The target is the bromodomain of human SWI/SNF-related matrix-associated actin-dependent regulator of chromatin subfamily A member 2.

Target sequence: PNPPKLTKQMNAIIDTVINYKDRCNVEKVPSNSQLEIEGNSSGRQLSEVFIQLPSRKELPEYYELIRKPVDFKKIKERIRNHKYRSLGDLEKDVMLLCHNAQTFNLEGSQIYEDSIVLQSVFKSARQKI

Starting minibinder sequence: MTKEEILERYVRRLVRFARRRGKEGRIERAVREFRRRAEEYEGSSEPKEYKREVQQIFFEIIFALN

Here is the predicted structure of the unmutated complex.
Amino acid sequence: PNPPKLTKQMNAIIDTVINYKDRCNVEKVPSNSQLEIEGNSSGRQLSEVFIQLPSRKELPEYYELIRKPVDFKKIKERIRNHKYRSLGDLEKDVMLLCHNAQTFNLEGSQIYEDSIVLQSVFKSARQKI
Amino acid sequence: MTKEEILERYVRRLVRFARRRGKEGRIERAVREFRRRAEEYEGSSEPKEYKREVQQIFFEIIFALN
């Protein structure tokens, strides 16, 4: 098993990436009940679509193109099971997740662009630890 | 396959996905949105290019249902 400090660092980084929200600039929105009660956080959680991929049965075209599928659910599992021997190993899987999204989706689509942002969020989180 | 056959195949897949995920109450709206976006596509009449666009729309709607 990995040292507890390493596992703690991995979880801190991945939780930062998973919980990251794109800012929602709503300071001049008229005050109504539609002002979203999203836990008093505004913004869109970019990771949401990457938590769990559709299955091979649900989207076989994805698996025809993407040779090494991975989602955040799998990455968290790998952290728990001590499959990563370093922060670099964790980074490789996160970058793979994002590169897969950039391969499958059209350039300029929301999913494509969100994956680029998540790469930056990961690198920033790693640098700060 | 014709463009209409491609579209209807993906509509059926969208319905199956929504049912598997317990989103039956959202099926009608999701299918209506899918058809609207696919019908508004003015790209090439080539079936391969149409299929690629329909697949992208399908993926986006699946993620919205997820």
């Amino acid at each position: 098993p990995n040292p507890p400090k390493l596992t703690k660092q991995m979880n801190a980084i991945i939780d930062t990436v998973i919980n990251y929200k794109d800012r929602c600039n709503v300071e001049k929105v008229p005050s109504n009940s539609q002002l979203e009660i999203e836990g008093n956080s505004s913004g869109r959680q970019l990771s949401e679509v990457f938590i769990q991929l559709p299955s091979r049965k649900e989207l076989p075209e994805y698996y025809e193109l993407i040779r090494k599928p991975v989602d955040f659910k799998k990455i968290k599992e790998r952290i728990r099971n001590h499959k990563y021997r370093s922060l670099g190993d964790l980074e490789k899987d996160v970058m793979l997740l994002c590169h897969n999204a950039q391969t499958f989706n059209l350039e300029g689509s929301q999913i494509y662009e969100d994956s680029i942002v998540l790469q930056s969020v990961f690198k920033s989180a790693r640098q700060k630890i | 396959m014709t463009k209409e056959e491609i579209l209807e195949r993906y509509v059926r897949r969208l319905v199956r996905f929504a049912r598997r995920r317990g989103k039956e109450g959202r099926i009608e709206r999701a299918v209506r949105e899918f058809r609207r976006r696919a019908e508004e596509y003015e790209g090439s009449s080539e079936p391969k290019e149409y299929k690629r666009e329909v697949q992208q729309i399908f993926f986006e709607i699946i993620f919205a249902l997820n």

All structures and outcomes here come from computed predictions of the interface, and no affinity was measured.

The first variant, R21Y, replaced an arginine in the binder's first helix that formed a salt bridge with target Glu58. It ranked lower than the starting design. The binder could no longer be placed on the target with confidence, possibly because a neutral aromatic ring cannot supply the positive charge that complemented the glutamate.

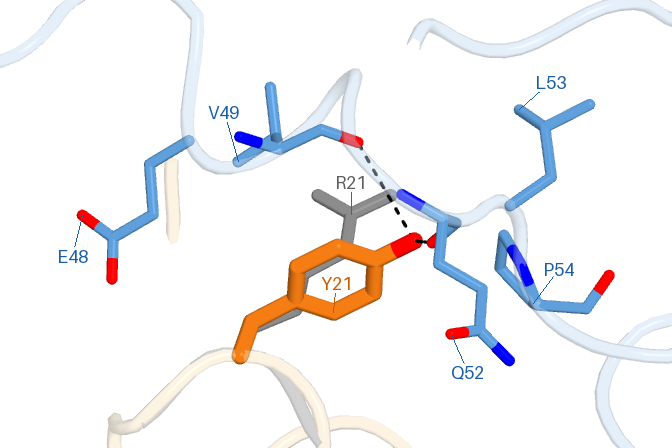
R21Y with the old binder laid onto the new pose, showing the old side chain in gray, the new one in orange, and target Glu48, Val49, Gln52, Leu53 and Pro54 in blue. Each close-up shows one of several predicted models, with close polar atoms joined by dashes; the description keeps to bonds found in a majority of the models.

F58E changed a phenylalanine in the binder's third helix that rested against target Leu59. The modelled interface deteriorated, and the starting design remained the current lead. No reliable pose emerged. A carboxylate is costly to remove from water, so it was probably a poor neighbour for the nonpolar leucine.

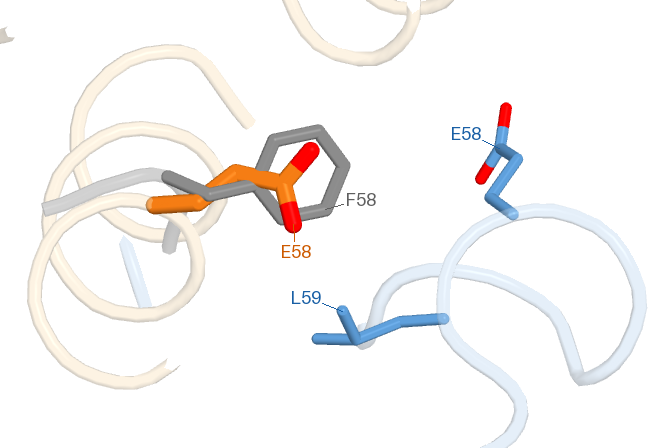
F58E beside target Glu58 and Leu59.

T2S removed a methyl group near the binder's amino terminus, where Thr2 had no lasting contact with the target. The ranking was essentially unchanged, and the substitution was not kept. Serine also stayed clear of the target, and the small packing shifts elsewhere apparently mattered little.

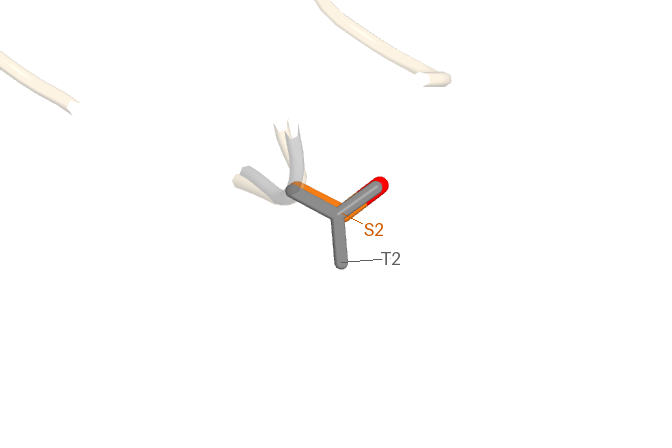
T2S with the old binder superimposed on the new pose and no target residue close enough to draw.

E46S exchanged an acidic loop residue of the binder, also without a steady target partner, for a small neutral one. This variant came out ahead in the prediction and became the current lead. Ser46 made no consistent contact either, so the contacts did not explain the gain. An effect on loop shape or overall charge was possible.

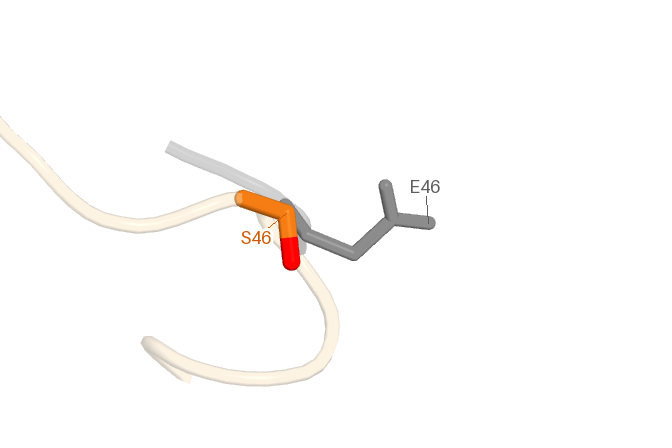
E46S with the old binder overlaid on the new pose and no target residue within drawing range.

Next, E60D shortened a glutamate in the binder's third helix that lay against target Ile111. The substitution was expected to hurt and was dropped. Asp60 had no stable contact, binder Gln56 lost its hydrogen bond and packing with target Asn105, and binder Arg52 left target Leu106. Binder Arg16 also approached the like-charged target Lys57. Since the substitution preserved charge, the reach of glutamate's extra methylene was probably what mattered.

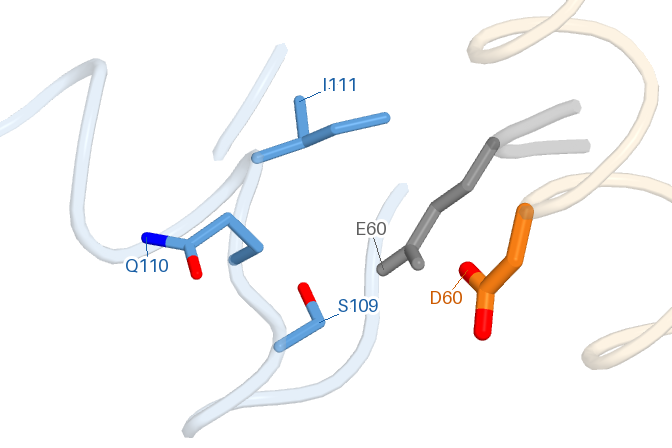
E60D near target Ser109, Gln110 and Ile111.

Q56T/F59M/E60I altered three residues of the same helix. Binder Gln56 had hydrogen-bonded to target Asn105 and the Leu106 backbone, binder Phe59 had covered target Leu59, Glu61 and Phe104, and binder Glu60 had met target Ile111. The variant ranked far lower than the current lead, and its position on the target became uncertain. Threonine may have been too short to reproduce the glutamine's hydrogen bonds, but the three effects could not be separated.

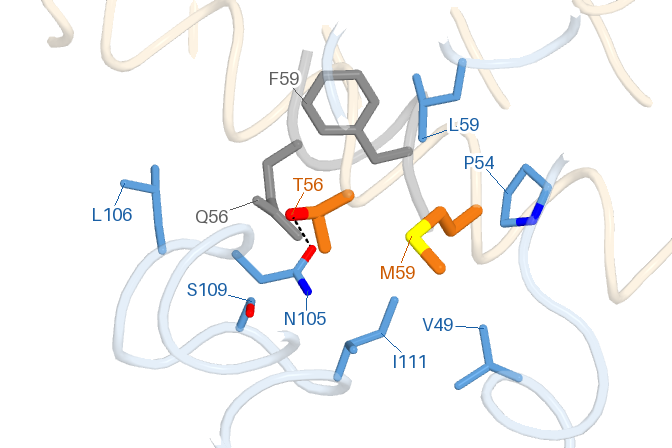
Q56T/F59M with target residues including Leu59, Asn105, Leu106 and Ile111.

S45L/E53Q/I62V involved more peripheral binder positions. Ser45, in a loop, had no regular partner, while in the third helix Glu53 grazed target Leu106 and Ile62 leaned on target Pro54. The modelled interface improved, and all three substitutions joined E46S in the current lead. The new residues repeated the old contact pattern, and binder Arg20 gained packing against target Glu58. As with E46S, a negative charge had been removed, which might have suited a site bearing exposed glutamates, although no single substitution could be credited.

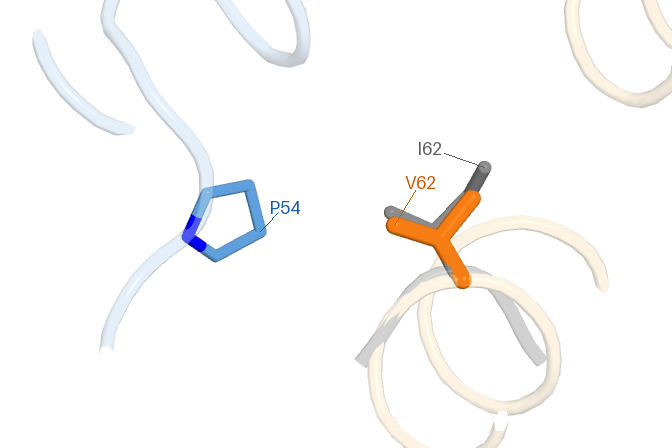
I62V next to target Pro54.

R52F put an aromatic ring in place of a third-helix arginine that hydrogen-bonded to the backbone of target Phe104 and lay along target Leu106. It came out behind in the prediction. Binder Phe52 still touched that leucine but lacked the hydrogen bond, and binder Gln56 lost its own bonds to target Asn105 and Leu106. The rigid ring may have disturbed this neighbouring polar network.

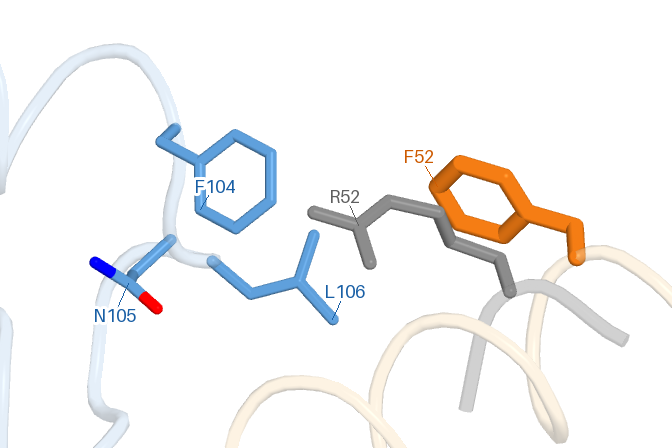
R52F alongside target Phe104, Asn105 and Leu106.

R52K/E60D/F63M revisited the binder's contacts with target Phe104, Leu106 and Ile111. It also replaced binder Phe63, which nestled among target Val49, Leu53, Pro54, Leu59, Phe104 and Ile111. The modelled interface deteriorated sharply, leaving no dependable arrangement of the two proteins. E60D had already been unfavourable alone, and a flexible methionine may have added to the cost by filling the hydrophobic pocket less well than a ring.

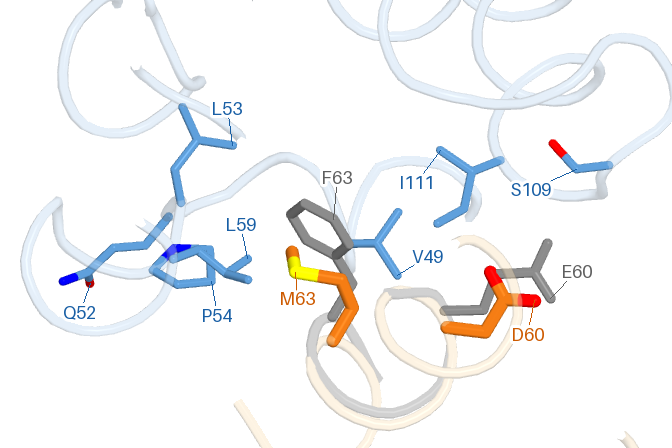
E60D/F63M amid target residues including Val49, Pro54, Leu59 and Ile111.

R21Y was then tried on the current lead, in which binder Arg21 still paired with target Glu58. Here it ranked far lower, again without a well-defined pose. Seeing a loss in two backgrounds strengthened the inference that this position needed a positive charge, a flexible side chain, or both.

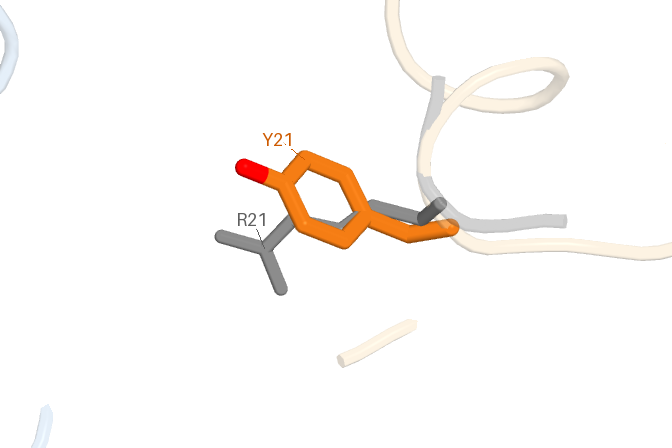
R21Y with the old binder aligned to the new pose and no target residue near enough to show.

R21K offered target Glu58 a lysine in place of the same arginine. The variant came out far ahead in the prediction and became the current lead. Binder Lys21 kept the salt bridge and also packed against the glutamate. Meanwhile, binder Arg20 gave up its contacts with that residue, and binder Val62 left target Pro54. One well-fitted charged partner may have served better than two adjacent arginines sharing a carboxylate.

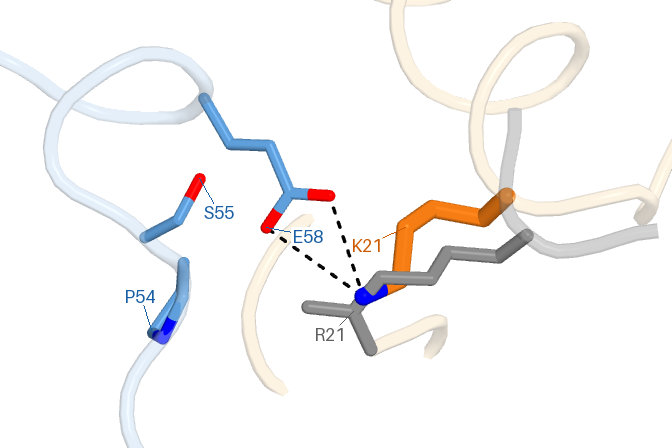
R21K with target Pro54, Ser55 and Glu58.

Also in the binder's first helix, R13Y replaced the arginine that formed a salt bridge with target Glu61. This was expected to hurt considerably. The prediction offered no trustworthy placement for the binder. As at position 21, tyrosine could not provide an ion pair, which suggested that both target glutamates helped to position this helix.

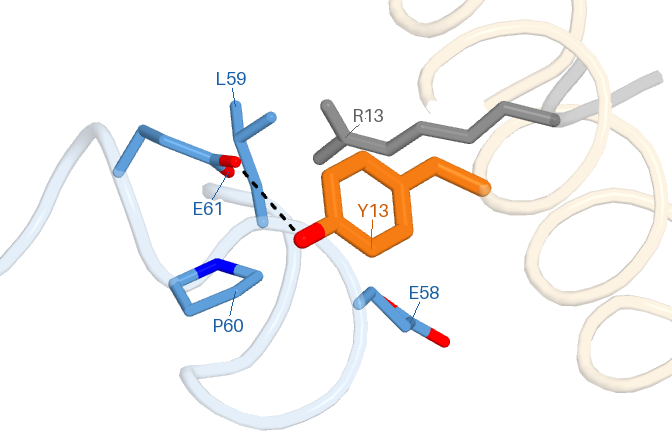
R13Y near target Glu58, Leu59, Pro60 and Glu61.

Q55F/E60D/I61L combined the shortening of binder Glu60, the partner of target Ile111, with changes at two third-helix positions that lacked steady contacts. It ranked lower than the current lead. Binder Phe55 reached target Leu59, Glu61 and Phe104, and binder Phe59 traded target Glu61 for Tyr62, Asn105 and Ile111. However, binder Asp60 only brushed target Ile111, binder Leu61 stayed unengaged, and binder Lys21 and Phe63 lost some packing. The new aromatic contacts apparently failed to offset these losses.

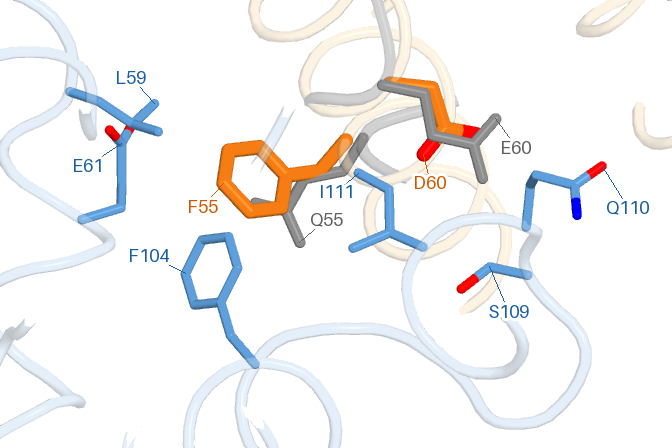
Q55F/E60D with target residues including Leu59, Glu61, Phe104 and Ile111.

R52K, now on its own, replaced the binder arginine that touched target Leu106 and bonded to the backbone of target Phe104. The prediction came out about level, and arginine was retained. Binder Lys52 lacked the hydrogen bond and only skimmed the leucine, while binder Arg20 picked up target Lys57. That bond therefore seemed dispensable, pointing to ring shape or lost charge as the trouble with R52F.

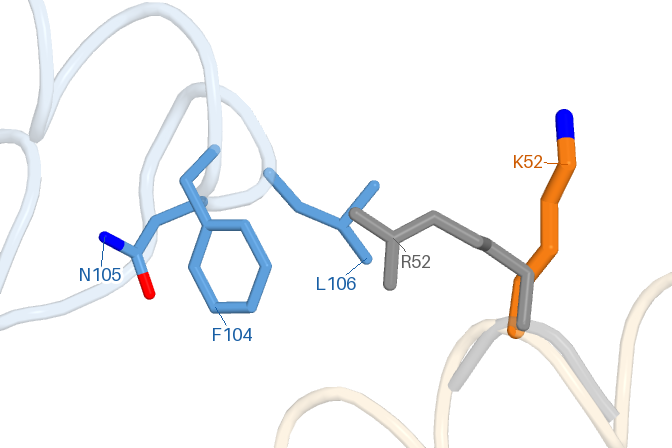
R52K beside target Phe104, Asn105 and Leu106.

S44P/Q55F/E60D paired a proline in a binder loop with two substitutions seen before. Of the original residues, only Glu60 consistently touched the target, at Ile111. The variant fell far behind in the prediction, with no convincing pose. Proline restricts the backbone and might have strained the loop on top of the cost of E60D, but its contribution was not isolated.

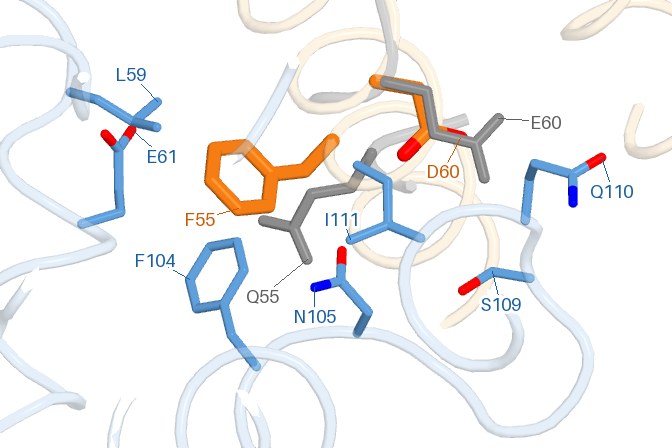
Q55F/E60D shown against target residues including Leu59, Phe104, Asn105 and Ile111.

Q53M placed a nonpolar side chain in the binder's third helix, where Gln53 made only glancing contact with target Leu106. The modelled interface deteriorated greatly. Methionine touched the leucine just as lightly, but binder Arg52 lost target Phe104 and Leu106, and binder Lys21 lost its packing on target Glu58. Binder Arg13 and Phe63 gained contacts with the target's Glu58 backbone and Leu53, respectively. The binder may have shifted, though these changes did not readily explain so large a drop.

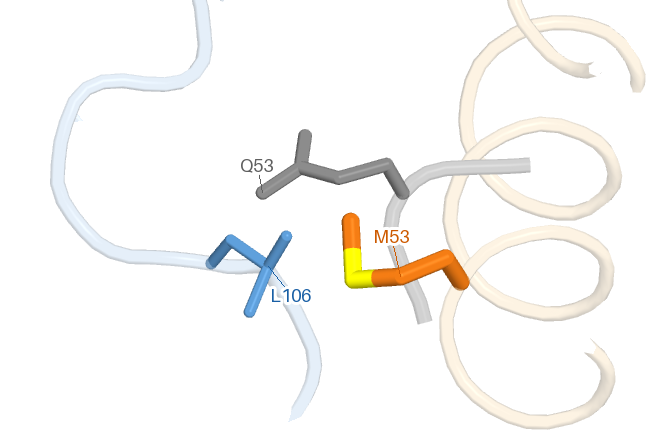
Q53M next to target Leu106.

F59I substituted a branched aliphatic residue for the binder ring that spanned target Leu59, Glu61 and Phe104. The ranking hardly moved, and the current lead stayed as it was. Binder Ile59 held only target Phe104, and binder Phe63 lost target Tyr62 and Phe104. In possible compensation, binder Arg20 packed against target Lys57 and Glu58 and regained its salt bridge to the latter. A smaller hydrophobic residue thus seemed adequate here.

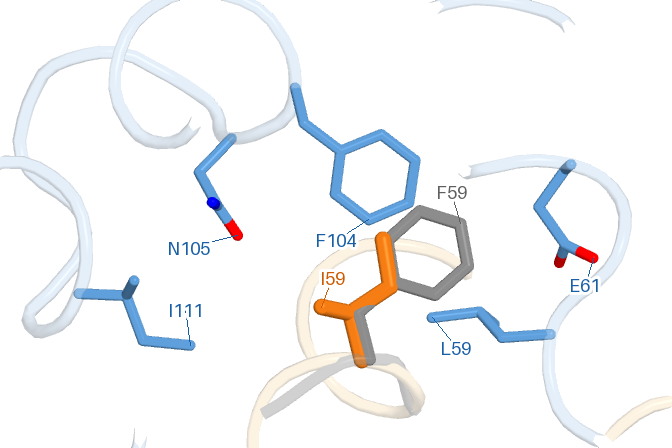
F59I among target Leu59, Glu61, Phe104, Asn105 and Ile111.

The best design overall carried R21K/S45L/E46S/E53Q/I62V. It ranked far higher than the starting design, and its interface was predicted with confidence.

Final sequence: MTKEEILERYVRRLVRFARRKGKEGRIERAVREFRRRAEEYEGSLSPKEYKRQVQQIFFEIVFALN

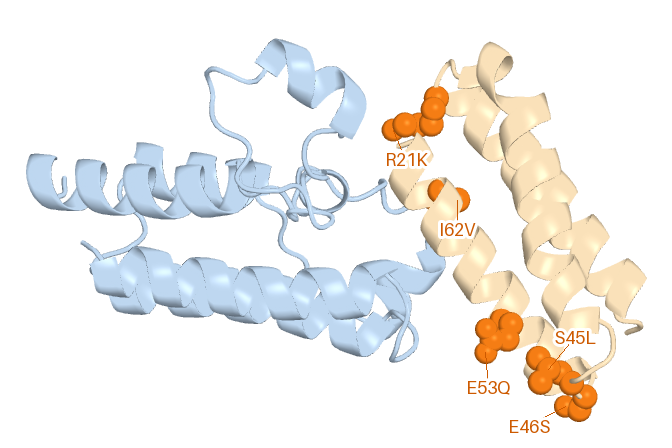
The whole final complex, with the target in pale blue, the binder in pale orange and the side chains that differ from the start as orange spheres.

Taken together, the predictions favoured a binder whose first helix presented positive charges to the target's acidic residues: Arg13 for target Glu61, and lysine in preference to arginine at position 21 for target Glu58, with binder Phe17 packed alongside. On the third helix, they favoured Phe63 in the hydrophobic pocket of target Val49, Pro54, Leu59, Tyr62, Phe104 and Ile111, and Gln56 hydrogen-bonded to target Asn105 and the Leu106 backbone, although neither binder residue was varied alone. Binder position 60 called for glutamate's reach toward target Ile111, while position 59 accepted phenylalanine or isoleucine and position 52 arginine or lysine. Binder Asn66, never varied, added a hydrogen bond to the backbone of target Gln52.

The binder substitutions to avoid, according to the predictions, were tyrosine at 13 or 21, phenylalanine at 52, methionine at 53, glutamate at 58 and aspartate at 60. What they rewarded was refining an existing salt bridge and changing peripheral positions, such as serine at 46, while leaving the central pocket contacts and hydrogen bonds in place.